# Editing a nanobody against a GIY-YIG domain-containing protein

The target is a GIY-YIG domain-containing protein from Alphaproteobacteria.

Target sequence: MRKPSSPEPAKREWFLYILECAGGRLYTGITLNLETRFEAHISGKGARFTRSYPPERIVFTCSFESRSEAQKAEYAVKRMPAAAKRQMIDEAAEENGLKIWANRKD

Starting nanobody, numbered sequentially along the chain: EVQLLESGGGEVQPGGSLRLSCAASGFTISFRPMSWYRQAPGKQREWVSTIFIFDITKYAESVKGRFTISRDNAKNTLYLQMSSLRAEDTAVYYCAAARQNLPIPLIRKPEAYKYWGQGTLVTVKP

The two are predicted to dock like this:
Amino acid sequence: MRKPSSPEPAKREWFLYILECAGGRLYTGITLNLETRFEAHISGKGARFTRSYPPERIVFTCSFESRSEAQKAEYAVKRMPAAAKRQMIDEAAEENGLKIWANRKD
Amino acid sequence: EVQLLESGGGEVQPGGSLRLSCAASGFTISFRPMSWYRQAPGKQREWVSTIFIFDITKYAESVKGRFTISRDNAKNTLYLQMSSLRAEDTAVYYCAAARQNLPIPLIRKPEAYKYWGQGTLVTVKP
């Protein structure tokens, strides 16, 4: 049985994500950890926007090898025409079936 | 229905240039990572280059500085401009589209790609 080789140092993966929030509003951010960041937004510790429009689910994610690349992507997404952004989200949802981390508050 | 169709392959002398095209249908090319792969006879399929959403590009070391990946959103078409071609660049070149929910740091692995074209042959004469 062949012994496993020494692991290579893991590269940190940066995520761009889009949240669907109350009133159908969208929030774009970046993070190293989607689950932790989503929990922060739900608890009101994420951003001023998501305190005003509580998050309901993650509707888009994309990964990058660096913070710099994720920041460039975040800037680009925030400048997208609304129709193009919705089309991008819809294509991702139809194909990839993102897991929805919904807030269970009644 | 997603389809990828490569074209532009052919024979070329060493040091020559070619431009490959990959026409995409069934999805918007700019909304996901797109890659070129190549496979020489008797060898494993090899990653060549990726263009991410928002025009971030990455290249295999063996082609860096000689190949340029790009896309034309109006034509929904991916390109690979190849220059300074060498005999070792001879291969069938494949266009591939990633699934959006797959980890992007694994984009160099064929398993990250759901859709593949049929390939176009590039031959660089000895």

All structures and binding outcomes described here are computed, not measured.

## Trial 1: P103A

With P103A, binding is expected to stay level with that of the starting design, the first template. This CDR3 proline only grazes target E13 and S63, and alanine still brushes E13. The ring appears to contribute little here, and the template keeps its proline.

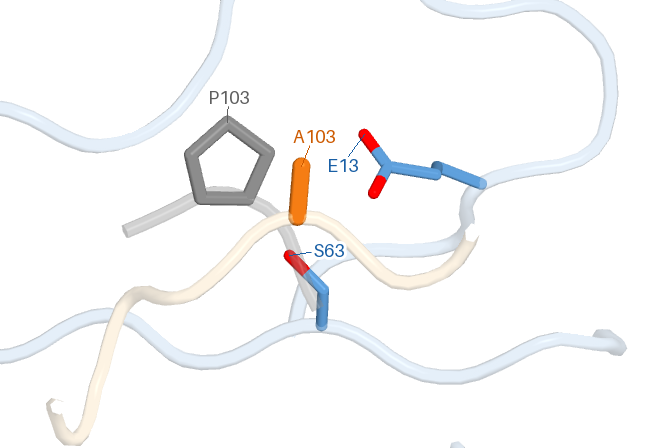
Binder edit P103A beside target E13 and S63, with the old side chain gray, the new one orange and target residues blue. Only one of the repeated predictions is pictured each time, with dashes for its possible hydrogen bonds; the text goes by what most predictions agree on, which may be fewer bonds.

## Trial 2: F27D

Applied to the template, F27D is predicted to strongly disfavor binding. The CDR1 phenylalanine hardly reaches target E91, yet the aspartate variant cannot be placed reliably on the target. The ring may support the loop's shape, or the new negative charge may repel E91.

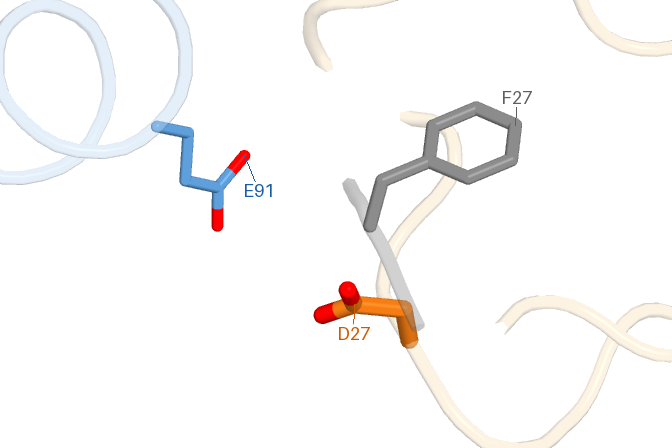
Binder edit F27D near target E91.

## Trial 3: F31S

Bearing F31S, the binder is predicted to bind much less strongly. F31, in CDR1, rests against target Q87, M88 and E91, whereas serine gives no dependable bound arrangement. A small polar group probably cannot replace the ring's broad contact with methionine and the neighboring side-chain carbons.

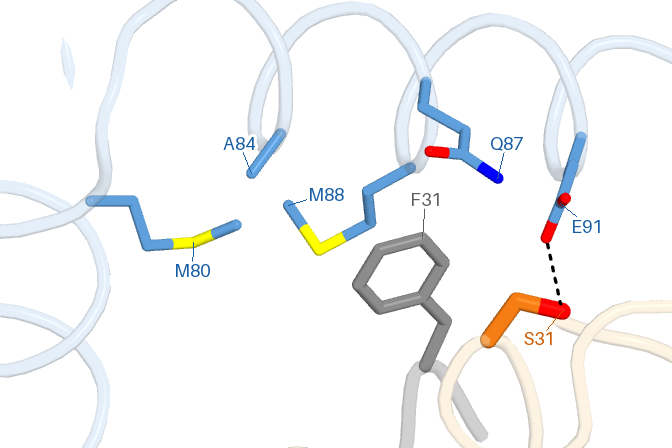
Binder edit F31S with target M80, A84, Q87, M88 and E91.

## Trial 4: F31Y

F31Y is a predicted loss for binding. Tyrosine retains the ring that meets target Q87, M88 and E91, which may be why it costs less than serine. Its hydroxyl seems unwelcome, although the variant's placement is too uncertain to show why.

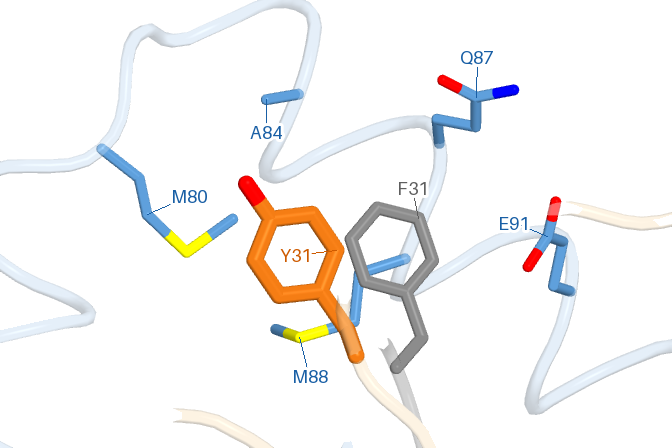
Binder edit F31Y with target M80, A84, Q87, M88 and E91.

## Trial 5: N101G

The computed outcome of N101G is a gain in binding, and the edit enters the template. The CDR3 asparagine skims target N96 and L98, while glycine lightly meets T61 and G97. Elsewhere, binder F52 settles against target S63, and binder I107 gains a backbone hydrogen bond to target E13 and contact with E65. Binder T28 gives up its hydrogen bonds to target Q87 and E91. Glycine's small size and backbone freedom may let the loop seat better.

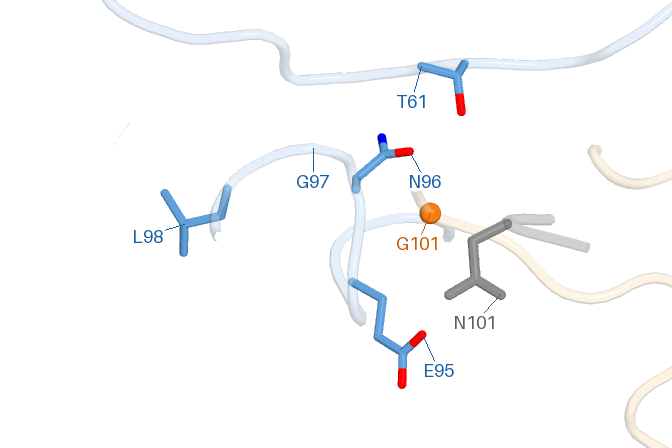
Binder edit N101G with target T61, E95, N96, G97 and L98.

## Trial 6: F31V

Predicted affinity falls sharply following F31V. In the new template, binder F31 lies against target F60, M88 and E91, but valine yields no trustworthy complex. Though hydrophobic, this short, branched side chain probably cannot span the patch.

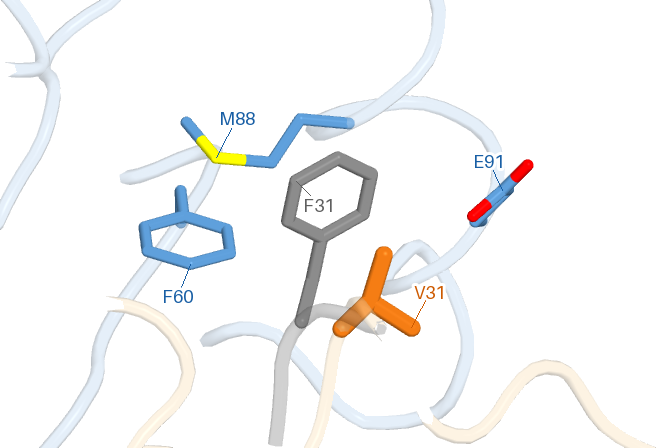
Binder edit F31V, laid onto the template's pose, with target F60, M88 and E91.

## Trial 7: F31Y alongside G101

Once F31Y is made in the G101 template, binding is expected to decrease. The binder shifts, and the ring leaves target F60, M88 and E91 for M80 and A84. Binder P33, F52 and I53 lose contact with target C62, S63 and F60, respectively. The original site plausibly accommodates a polar hydroxyl poorly.

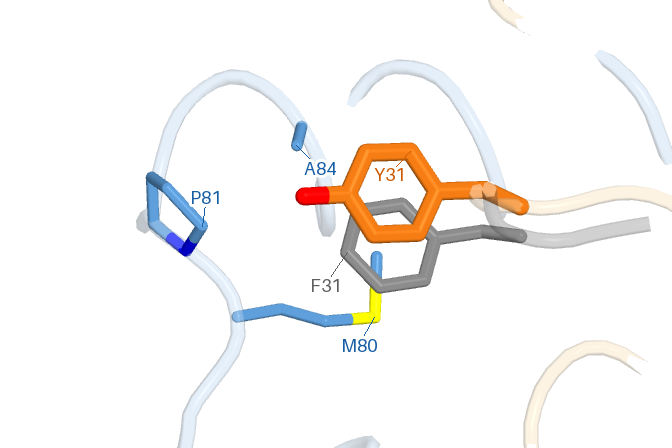
Binder edit F31Y, with the old binder laid onto the new pose, near target M80, P81 and A84.

## Trial 8: F31L

Applied to the template, F31L is expected to disfavor binding heavily. No reliable arrangement emerges to show leucine taking over the ring's contacts with target F60, M88 and E91. Since leucine is bulky and nonpolar too, flat aromatic shape seems to matter beyond hydrophobicity.

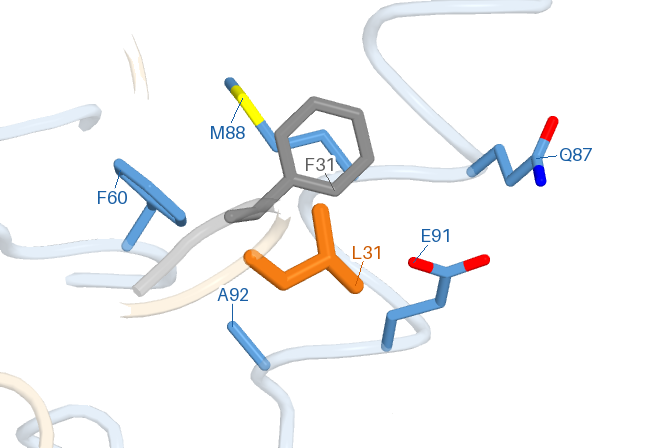
Binder edit F31L, laid onto the template's pose, with target F60, Q87, M88, E91 and A92.

## Trial 9: F31K

Bearing F31K, the binder is modelled as binding far less strongly. Lysine could in principle pair with target E91, but the variant finds no well-defined position. A flexible, charged chain is probably a poor substitute for the ring against target F60 and M88.

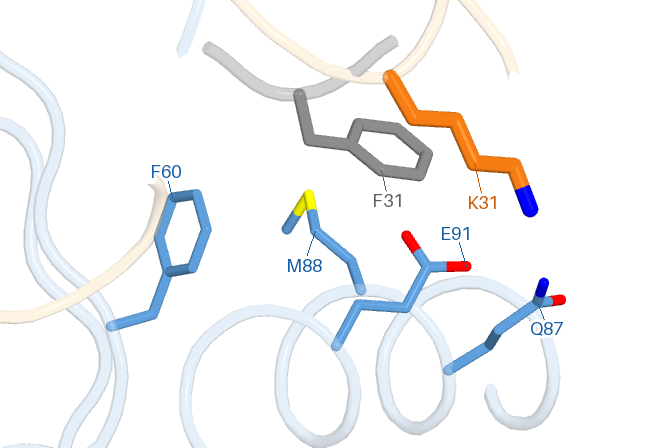
Binder edit F31K with target F60, Q87, M88 and E91.

## Trial 10: L102T

L102T is a computed loss for binding. The CDR3 leucine leans on target L34, while the smaller, more polar threonine only brushes S63. The binder shifts, and its P33 and F52 lose contact with the target strand from C62 to F64. That loss may outweigh the renewed contacts of binder T28 with target E91 and binder F31 with target Q87.

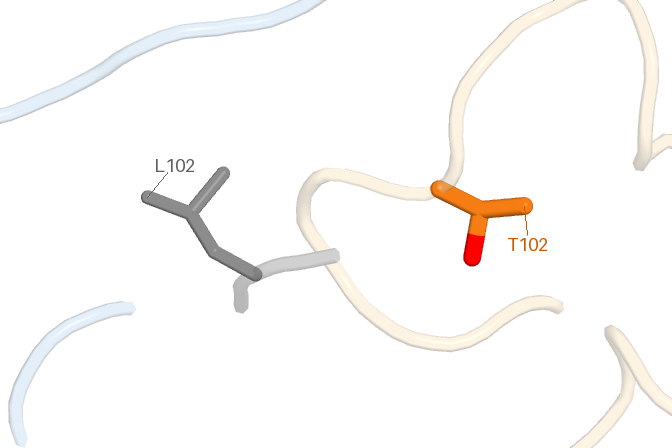
Binder edit L102T, with the old binder laid onto the new pose and no target residue near enough to draw.

## Trial 11: L106R

The predicted outcome of L106R is a gain in binding, so it joins N101G in the template. The CDR3 leucine sits against target E13, which arginine only grazes, while binder T28 recovers its hydrogen bonds to target Q87 and E91. A positive charge may suit the nearby E13, but no salt bridge appears, and the local contacts do not explain the gain.

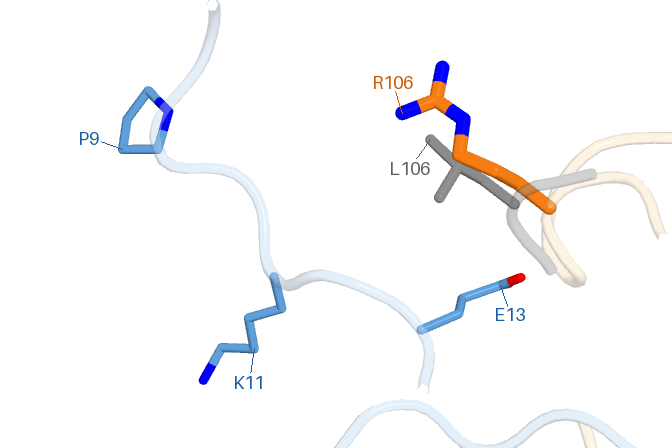
Binder edit L106R with target P9, K11 and E13.

## Trial 12: G101F

Following G101F, modelled affinity drops far below the template's. Glycine makes only glancing contact with target T61, N96 and W101. Phenylalanine presses against target N96, K99 and I100, and its backbone hydrogen-bonds to N96. However, binder T28 and Q100 lose hydrogen bonds to target Q87 and E95, respectively, and binder F52 leaves target E65. Bulk here seems to add local contact at the expense of the wider fit.

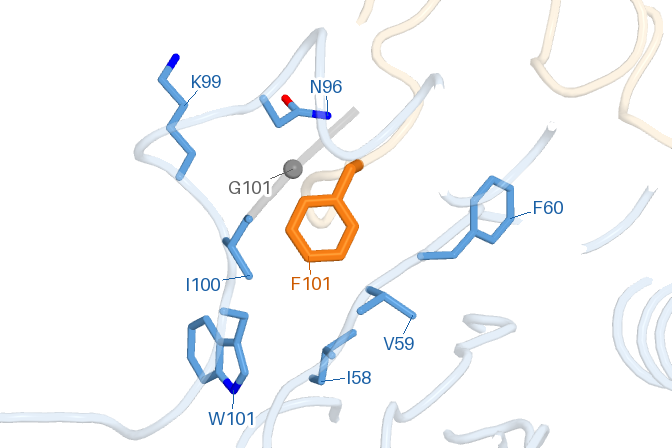
Binder edit G101F with target residues including F60, N96, K99, I100 and W101.

## Trial 13: G101Q

Once G101Q is introduced, binding is expected to decrease greatly. Glutamine trades glycine's faint contacts for a place against target A92, and the binder moves. Its F54 reaches target M88, but its P33 and F52 come away from target C62, S63 and E65. Asparagine, phenylalanine and glutamine all trail glycine, suggesting that the loop fits best without a side chain here.

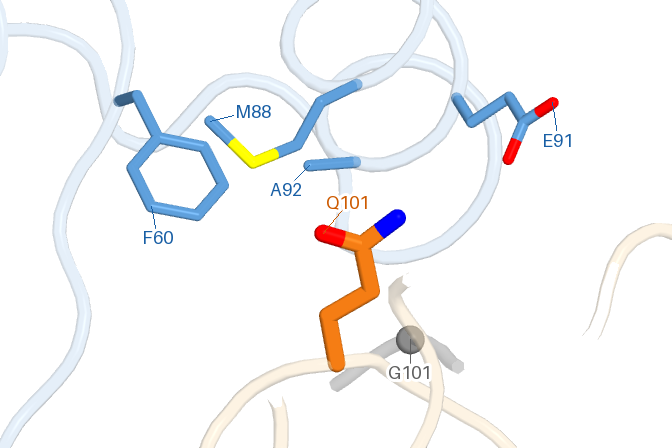
Binder edit G101Q, with the old binder laid onto the new pose, near target F60, M88, E91 and A92.

## Trial 14: R32Q

Applied to the template, R32Q is predicted to weaken binding severely. The CDR1 arginine forms a salt bridge with target E95, and with glutamine no convincing complex emerges. Glutamine can hydrogen-bond but is shorter and neutral, so charge and reach probably matter.

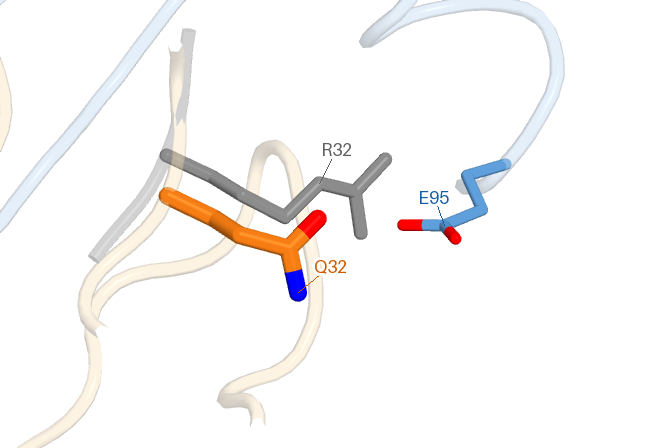
Binder edit R32Q with target E95.

## Trial 15: R108Y

Bearing R108Y, the binder is expected to bind less strongly. Tyrosine lies against target E65 and hydrogen-bonds to it, replacing the CDR3 arginine's salt bridge. Binder F52 and I107 lose contact with E65, and I107 also loses its backbone hydrogen bond to target E13. A neutral partner apparently serves E65 less well than a charged one.

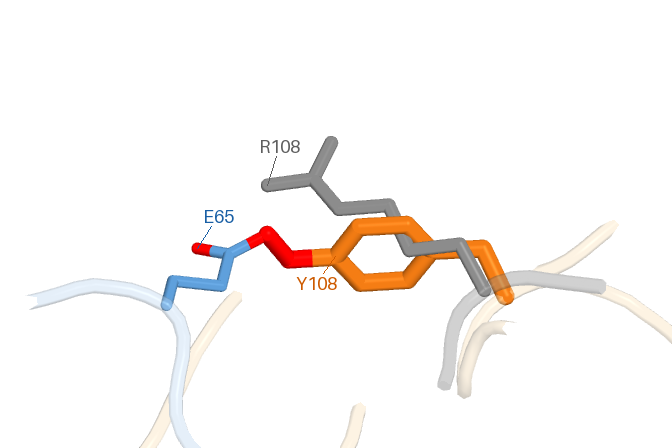
Binder edit R108Y with target E65.

## Trial 16: F54W

F54W is a modelled loss for binding. The CDR2 phenylalanine covers a nonpolar patch formed by target A73, A76 and V77 on a helix and M80 in a loop. Tryptophan keeps only A76 and M80, suggesting that its larger ring fits the helix less closely.

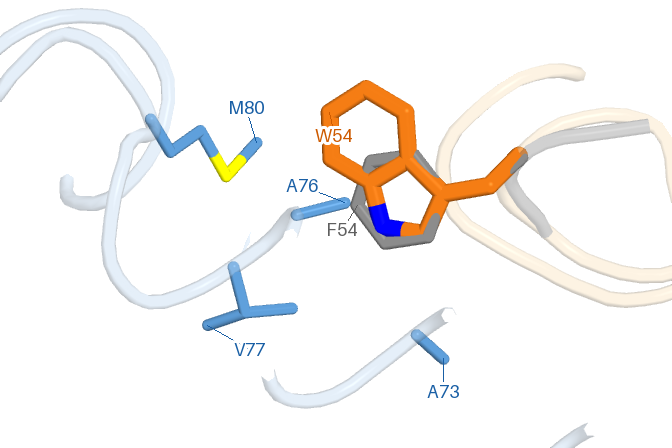
Binder edit F54W with target A73, A76, V77 and M80.

## Trial 17: F31N

The predicted outcome of F31N is a large loss of binding. Where phenylalanine meets target Q87, M88 and E91, asparagine retains only M88. Binder T28 loses its hydrogen bonds to target Q87 and E91, although binder K58 gains contact with target E69. The ring may help hold neighboring CDR1 residues against this helix.

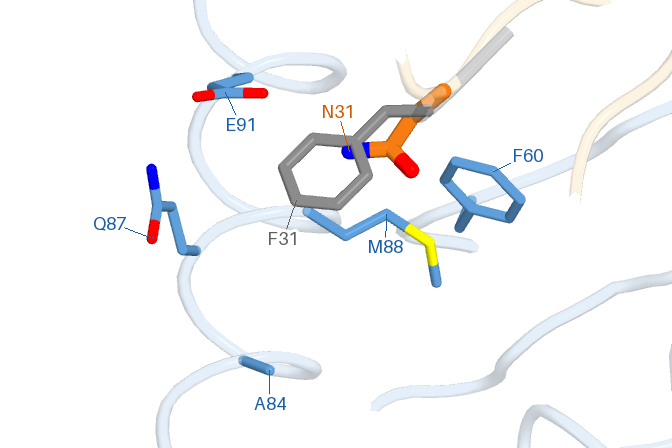
Binder edit F31N with target F60, A84, Q87, M88 and E91.

## Trial 18: I107D

Predicted affinity increases following I107D, and the template takes up the edit. The CDR3 isoleucine contacts target E65 and hydrogen-bonds through its backbone to E13, whereas aspartate has no lasting target partner. Binder F31 trades target Q87 for M80, binder R99 meets target E95, and binder Q100 hydrogen-bonds to the backbone of target M88. Binder T28 loses its hydrogen bond to target Q87 and its backbone bond to E91. The benefit seems indirect, perhaps arising as CDR3 resettles.

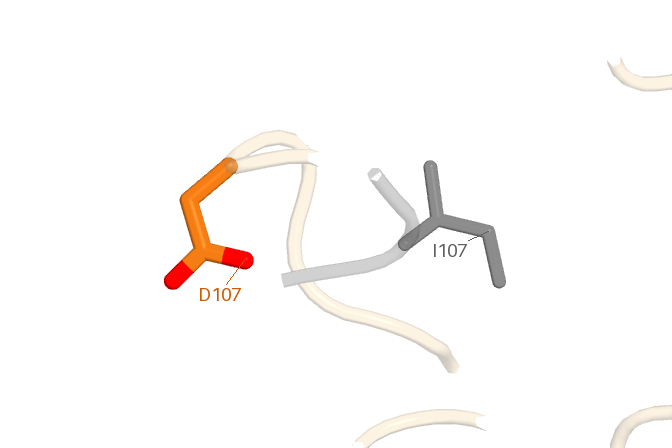
Binder edit I107D, with the old binder laid onto the new pose and no target residue near enough to draw.

## Trial 19: P105S

Once P105S is made, binding is expected to fall steeply. The CDR3 proline only skims target E13, and serine holds no stable contact. The contacts that binder F31, R99 and Q100 gained with I107D disappear, while earlier ones with target Q87 and E91 return. Proline's rigidity may maintain the favorable loop shape.

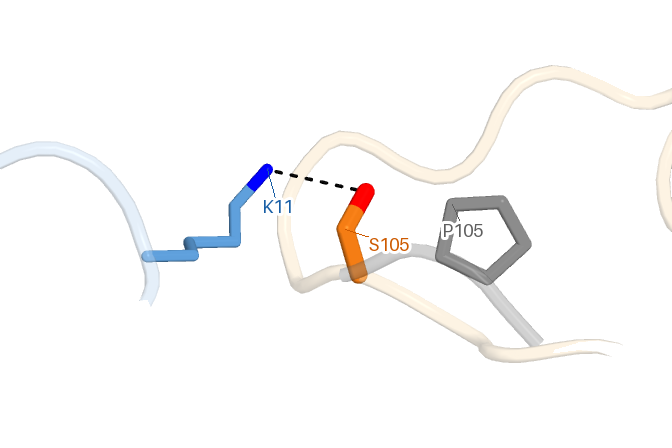
Binder edit P105S, with the old binder laid onto the new pose, near target K11.

## N101G, L106R and I107D together

The best design overall carries N101G, L106R and I107D. Its predicted binding is far better than the starting design's, and its interface is modelled with confidence.

Final sequence: EVQLLESGGGEVQPGGSLRLSCAASGFTISFRPMSWYRQAPGKQREWVSTIFIFDITKYAESVKGRFTISRDNAKNTLYLQMSSLRAEDTAVYYCAAARQGLPIPRDRKPEAYKYWGQGTLVTVKP

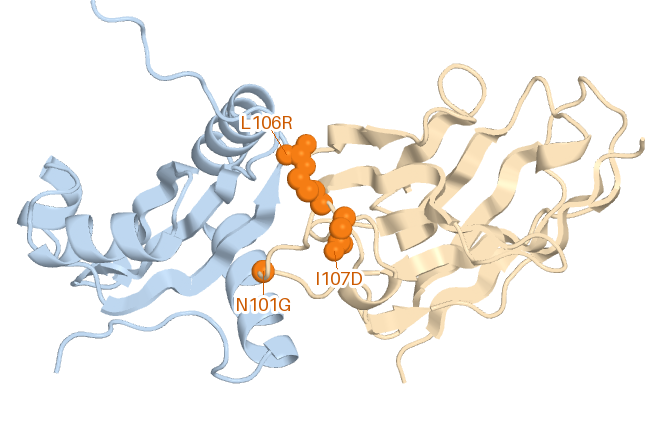
The whole final complex, with the target pale blue, the binder pale orange and side chains that differ from the start as orange spheres.

The predictions favor phenylalanine at binder positions 31 and 54. F31 lies against target M80 and M88, and F54 against target A73, A76, V77 and M80. Binder F52, I53 and I56 add nonpolar contact around target F64, although no edit tests them.

The target's acidic residues favor positive partners. Binder R32 pairs with target E95, binder R106 and R108 with target E65, and the untested binder K58 with target E65 and E69. The R106 salt bridge appears only in the final complex.

In CDR3, the predictions favor glycine at 101, leucine at 102, proline at 105 and aspartate at 107, probably in large part for the loop shape they allow. Binder G101 and L102 form backbone-to-backbone hydrogen bonds with target T61, while binder R99 and Q100 engage the target helix carrying E95 and N96.

The changes to avoid, according to the predictions, are replacing binder F31 even with tyrosine or leucine, enlarging F54, neutralizing R32 or R108, adding bulk at 101, and putting small polar residues in place of L102 or P105. Aspartate at binder position 27 is also strongly disfavored, even though the original phenylalanine scarcely meets the target.